A nanobody against a bacterial C_GCAxxG_C_C family protein

The starting design is a nanobody with no reliably predicted position on its target, a bacterial C_GCAxxG_C_C family protein. All structures and effects on binding here are computed from a model of the interface, not measured.

Target sequence: MEKTINGHTKEEAIALAFKLGFESEKNRTSCSQSSFHAITTVLGYRNPIIFKALSPLQGGGADSSLNSCGAFCGPLVVFGMFFGRDYSLWEKRGTDLKASILGEKLLKKFHETYGSAICKDIQSHCLGFKTQFIKDGKLDKEALKKFELNGGHEIVAPTIVGRGAAWAVEILWDELPKDQDIDLTDIPSMGEAEKMLTDKIKNL

Starting nanobody: EVQLVESGGGLVQPGRSLTLSCAASGFTFDYYIMGWYRQAPGKQRELVAAIVDKVTSYADSVKGRFTISRDNAKNSIYLQMNSLRPEDTALYYCAAQNIRTPDDYWGQGTQVTVSS

Residues are numbered sequentially along each chain, not by an antibody scheme. Each mutant edits the template, the best nanobody so far.

Is the phenylalanine 29 to methionine mutant worse at binding than the starting design?

Prediction: No, it's better, and it becomes the template. Met29, in the binding loop CDR1, makes no lasting contact with the target, so contacts don't explain the gain. Its flexible side chain may help the loop settle.

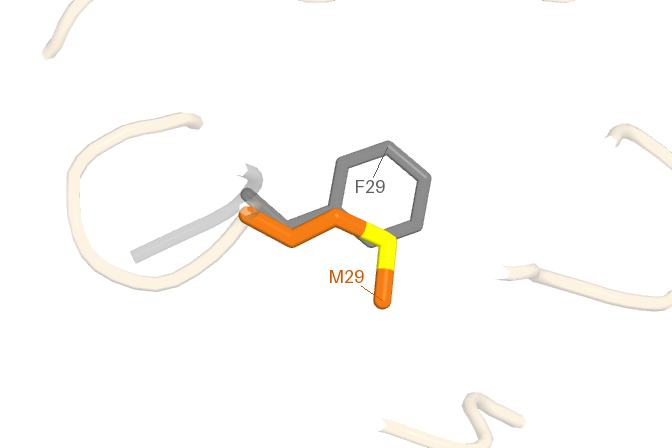
Phenylalanine 29 to methionine, with the old side chain gray, the new one orange, and no target residue (otherwise blue) near enough to draw. Only one of the repeated predictions is pictured each time, with dashes for its possible hydrogen bonds; a bond that most other predictions lack is treated as absent in the text.

What is threonine 56 to tryptophan likely to do to binding?

Prediction: Likely diminish it greatly. Thr56, in CDR2, hydrogen-bonds through its backbone to target Lys26, while the mutant cannot be placed reliably. The large ring may disturb the loop shape behind that bond.

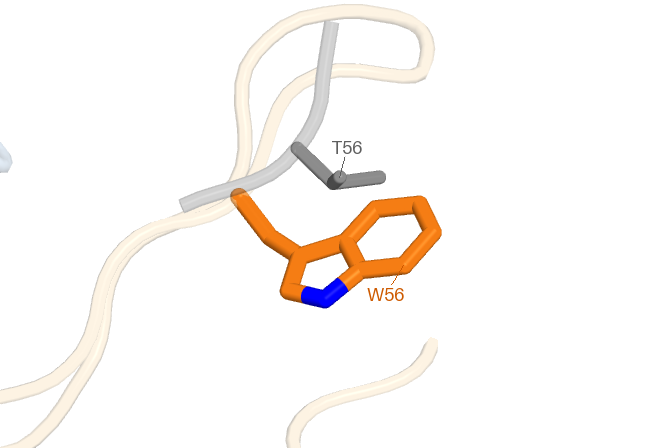
Threonine 56 to tryptophan, with no target residue near enough to draw.

Is the binder improved by alanine 50 to serine?

Prediction: It appears not; binding worsens sharply. Ala50 in CDR2 grazes target Ile155, and with serine the docking becomes uncertain. A hydroxyl may be unwelcome beside that nonpolar side chain.

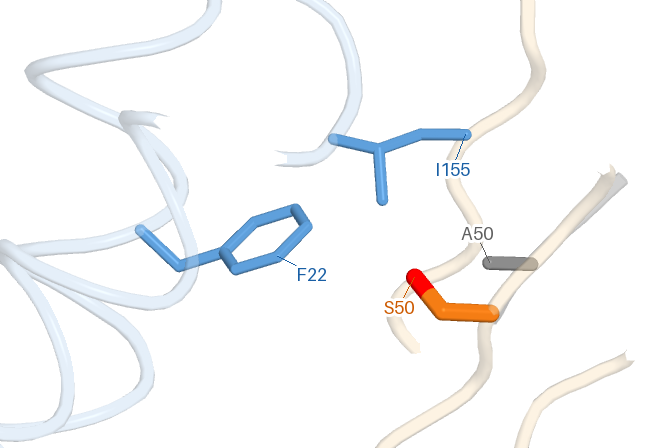
Alanine 50 to serine, with target Phe22 and Ile155.

Does the isoleucine 33 to lysine mutant bind worse than the template?

Prediction: Yes, far worse. Ile33 in CDR1 rests against target Phe18 and Thr159, whereas the mutant has no dependable placement. Burying a charge in this largely hydrophobic spot is probably costly.

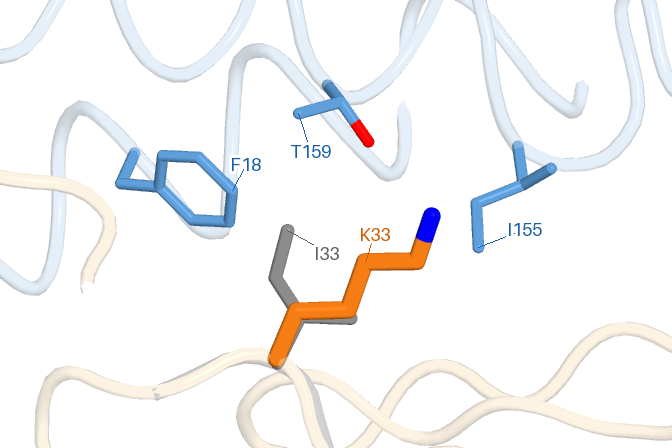
Isoleucine 33 to lysine, laid onto the template's pose, with target Phe18, Ile155 and Thr159.

How is tyrosine 31 to glutamate likely to affect binding?

Prediction: It likely weakens it severely. Tyr31 in CDR1 lies against target Ala15, and with glutamate no clear binding position emerges. A carboxylate is presumably a poor substitute for a ring covering a small nonpolar residue.

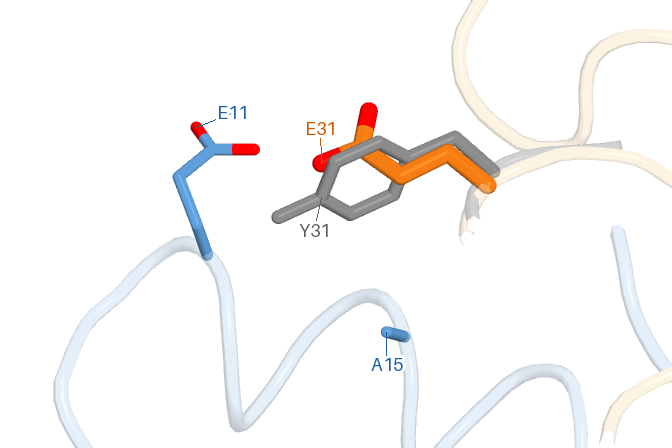
Tyrosine 31 to glutamate, laid onto the template's pose, with target Glu11 and Ala15.

Does isoleucine 99 to valine improve the binder?

Prediction: Apparently not; binding is much worse. Ile99 in CDR3 nestles against target Ala15 and Phe18. Valine is just one carbon smaller, yet the docking turns unreliable, suggesting that isoleucine's full reach matters.

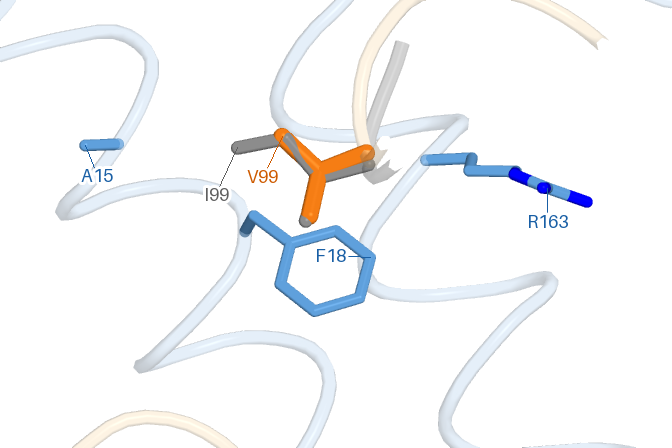
Isoleucine 99 to valine, with target Ala15, Phe18 and Arg163.

Is the isoleucine 99 to tyrosine mutant a weaker binder than the template?

Prediction: Yes, by a wide margin. The fit against target Ala15 and Phe18 again gives way to an uncertain placement. With both a smaller and a larger residue faring badly, this site seems to select for shape.

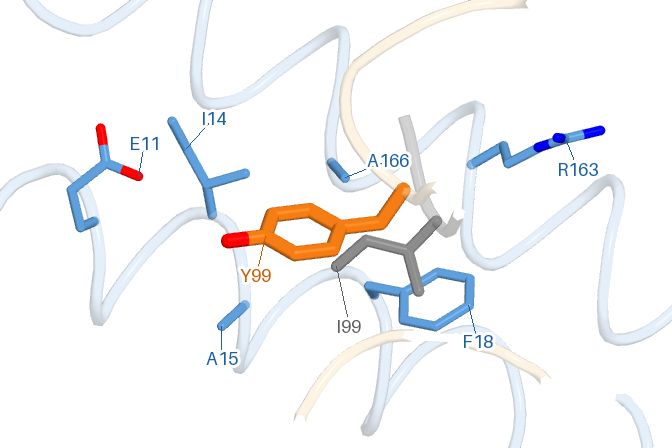
Isoleucine 99 to tyrosine, with target residues including Ile14, Ala15, Phe18 and Arg163.

What should serine 57 to asparagine do to binding?

Prediction: Likely reduce it greatly. Ser57 in CDR2 sits against target Glu154 and hydrogen-bonds to its backbone, but the mutant finds no convincing position. Asparagine can also form hydrogen bonds, though it may be too long for so close an approach.

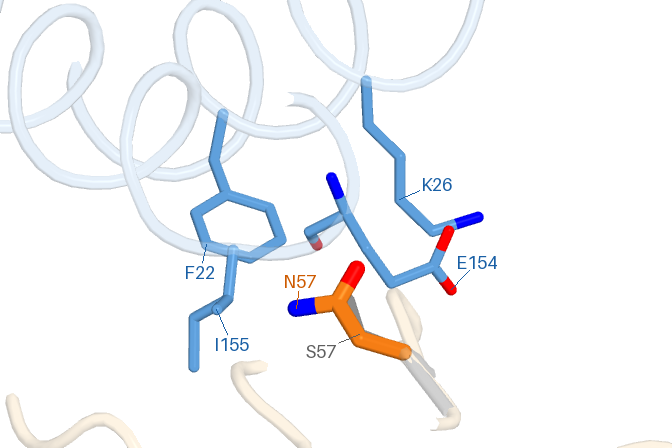
Serine 57 to asparagine, laid onto the template's pose, with target Phe22, Lys26, Glu154 and Ile155.

Is the binder helped by threonine 56 to histidine?

Prediction: It appears not; binding falls steeply, and the template still carries only Met29. The pose with the backbone bond to target Lys26 is no longer clearly supported. Like tryptophan, histidine replaces a small branched side chain with a ring, which may reshape the loop.

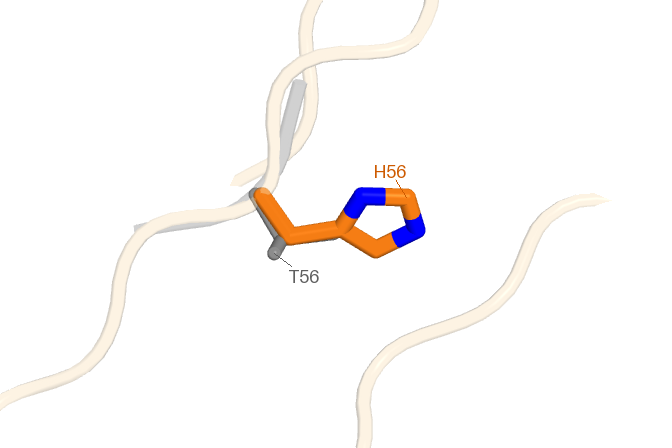
Threonine 56 to histidine, laid onto the template's pose, with no target residue near enough to draw.

Is the aspartate 104 to threonine mutant worse at binding than the template?

Prediction: No, it's better, and Thr104 joins Met29 in the template. Asp104 in CDR3 only brushes target Arg163, and threonine holds no consistent target contact. The contacts leave this gain unexplained.

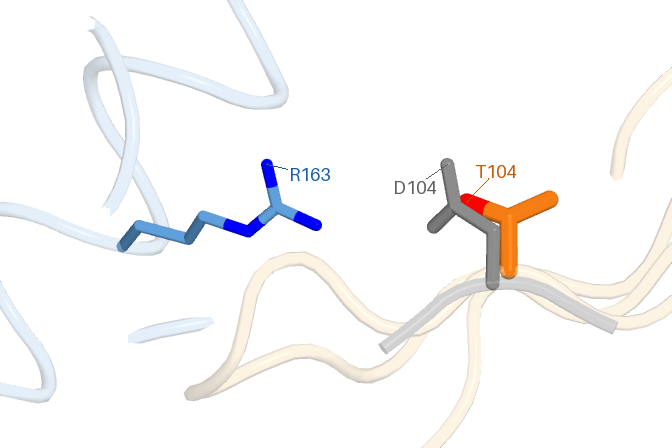
Aspartate 104 to threonine, with target Arg163.

What is valine 52 to isoleucine likely to do to binding?

Prediction: Likely diminish it. Val52 in CDR2 fits against target Phe18, Lys19 and Phe22. Isoleucine keeps the aromatic partners but loses Lys19, so its extra carbon may spoil an already snug fit.

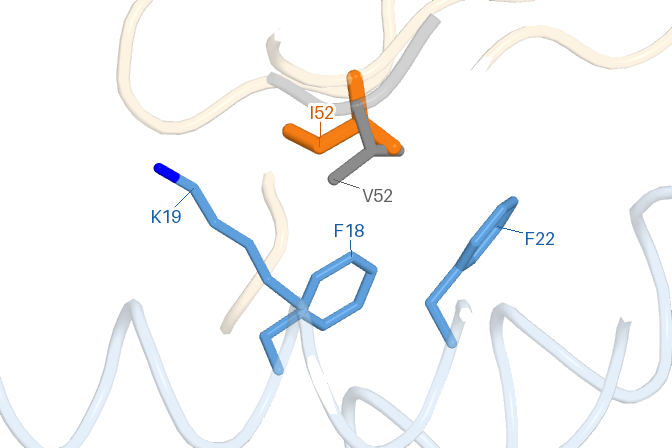
Valine 52 to isoleucine, with target Phe18, Lys19 and Phe22.

Is the binder improved by tyrosine 31 to histidine?

Prediction: It appears not; binding worsens. Tyr31 leans on target Ala15, while His31 has no steady partner, and the binder's Ile99 loses Ala15 too. The larger ring may help seat CDR1 and CDR3 together on this helix.

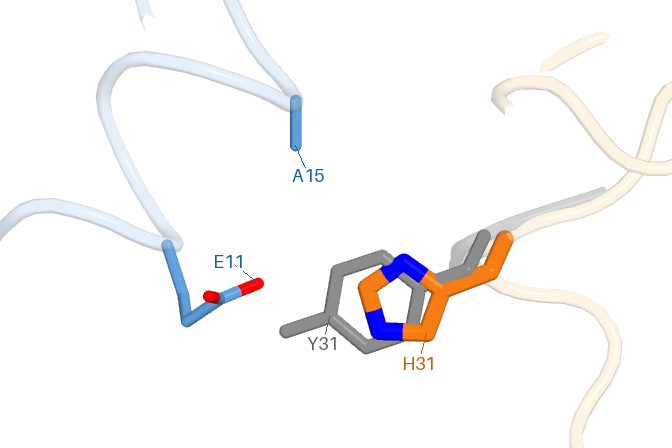
Tyrosine 31 to histidine, with target Glu11 and Ala15.

Does the tyrosine 31 to leucine mutant bind worse than the template?

Prediction: Yes, worse. Leu31 fails to keep tyrosine's contact with target Ala15, and the binder's Ile99 again parts from that residue. Hydrophobicity alone seems insufficient, since glutamate, histidine and leucine all lack tyrosine's long, flat surface.

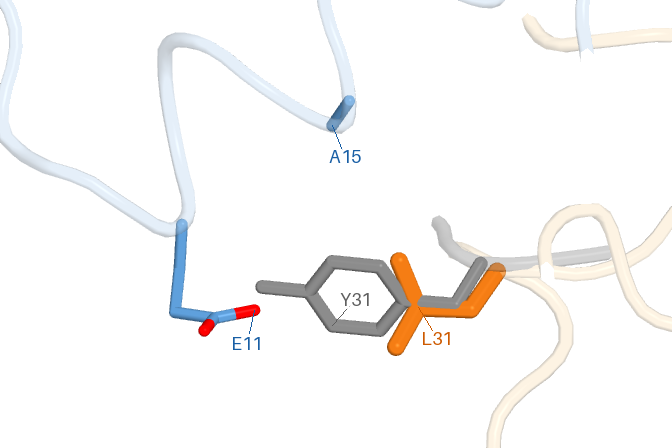
Tyrosine 31 to leucine, with target Glu11 and Ala15.

How should aspartate 53 to serine affect binding?

Prediction: It likely weakens it. Either residue at this CDR2 position touches target Lys19, and the mutant even adds a contact between framework Leu47 and target Glu154. Losing a negative charge beside the lysine plausibly outweighs that addition.

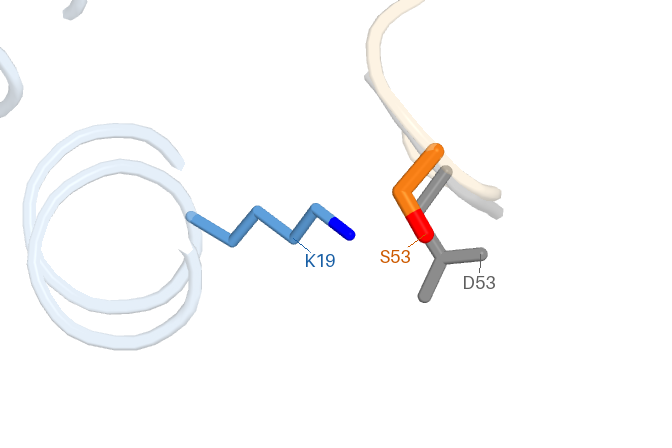
Aspartate 53 to serine, with target Lys19.

Does lysine 54 to aspartate improve the binder?

Prediction: It appears so, and the edit is kept. Lys54 in CDR2 has no stable target partner, whereas Asp54 forms a salt bridge with target Lys19, against which the binder's Val55 now also rests. Turning a like charge into an opposite one probably draws the loop in.

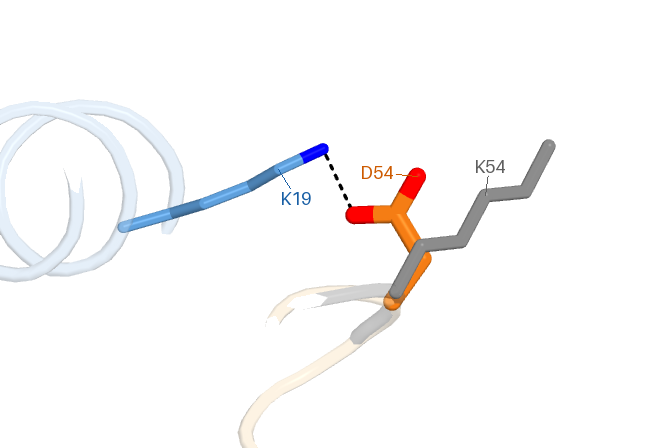
Lysine 54 to aspartate, with target Lys19.

The best design overall carries Met29, Thr104 and Asp54. It is predicted to bind far better than the start, with moderate confidence in its modelled interface.

Final nanobody: EVQLVESGGGLVQPGRSLTLSCAASGFTMDYYIMGWYRQAPGKQRELVAAIVDDVTSYADSVKGRFTISRDNAKNSIYLQMNSLRPEDTALYYCAAQNIRTPDTYWGQGTQVTVSS

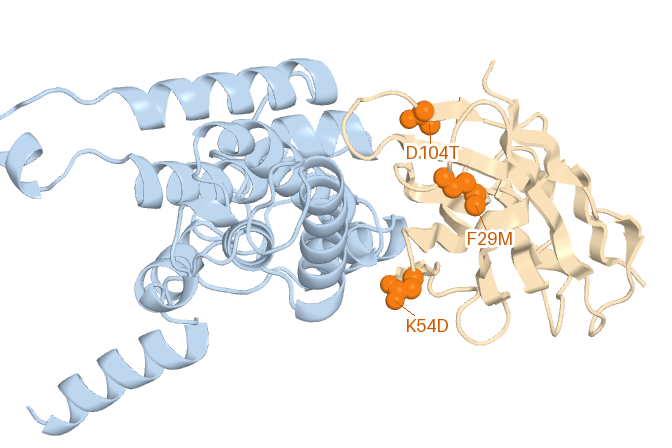
The final complex, with the target pale blue, the binder pale orange, and side chains that differ from the start as orange spheres.

Against this target, the predictions favor a closely fitted hydrophobic center over the helix bearing Ala15, Phe18 and Phe22. The binder supplies a large aromatic ring at Tyr31 and branched nonpolar side chains at Ile33, Val52 and Ile99. Next to that center, they favor acidic residues at binder positions 53 and 54, both of which form salt bridges with target Lys19 in the final model.

Around the edge, compact Thr56 and Ser57 are preferred for the hydrogen bonds to target Lys26 and Glu154. The binder's Lys63 pairs with target Glu154, its Arg100 with target Glu11 and Glu170, and its CDR3 backbone with target Arg163, though no mutant tests these directly.

The predictions argue against polarity or charge at binder positions 33 and 50, extra bulk at 52, 56 and 57, smaller residues at 31, and resizing Ile99 in either direction. The favored edits fall where the original side chain has little or no established contact, leaving the fitted center intact.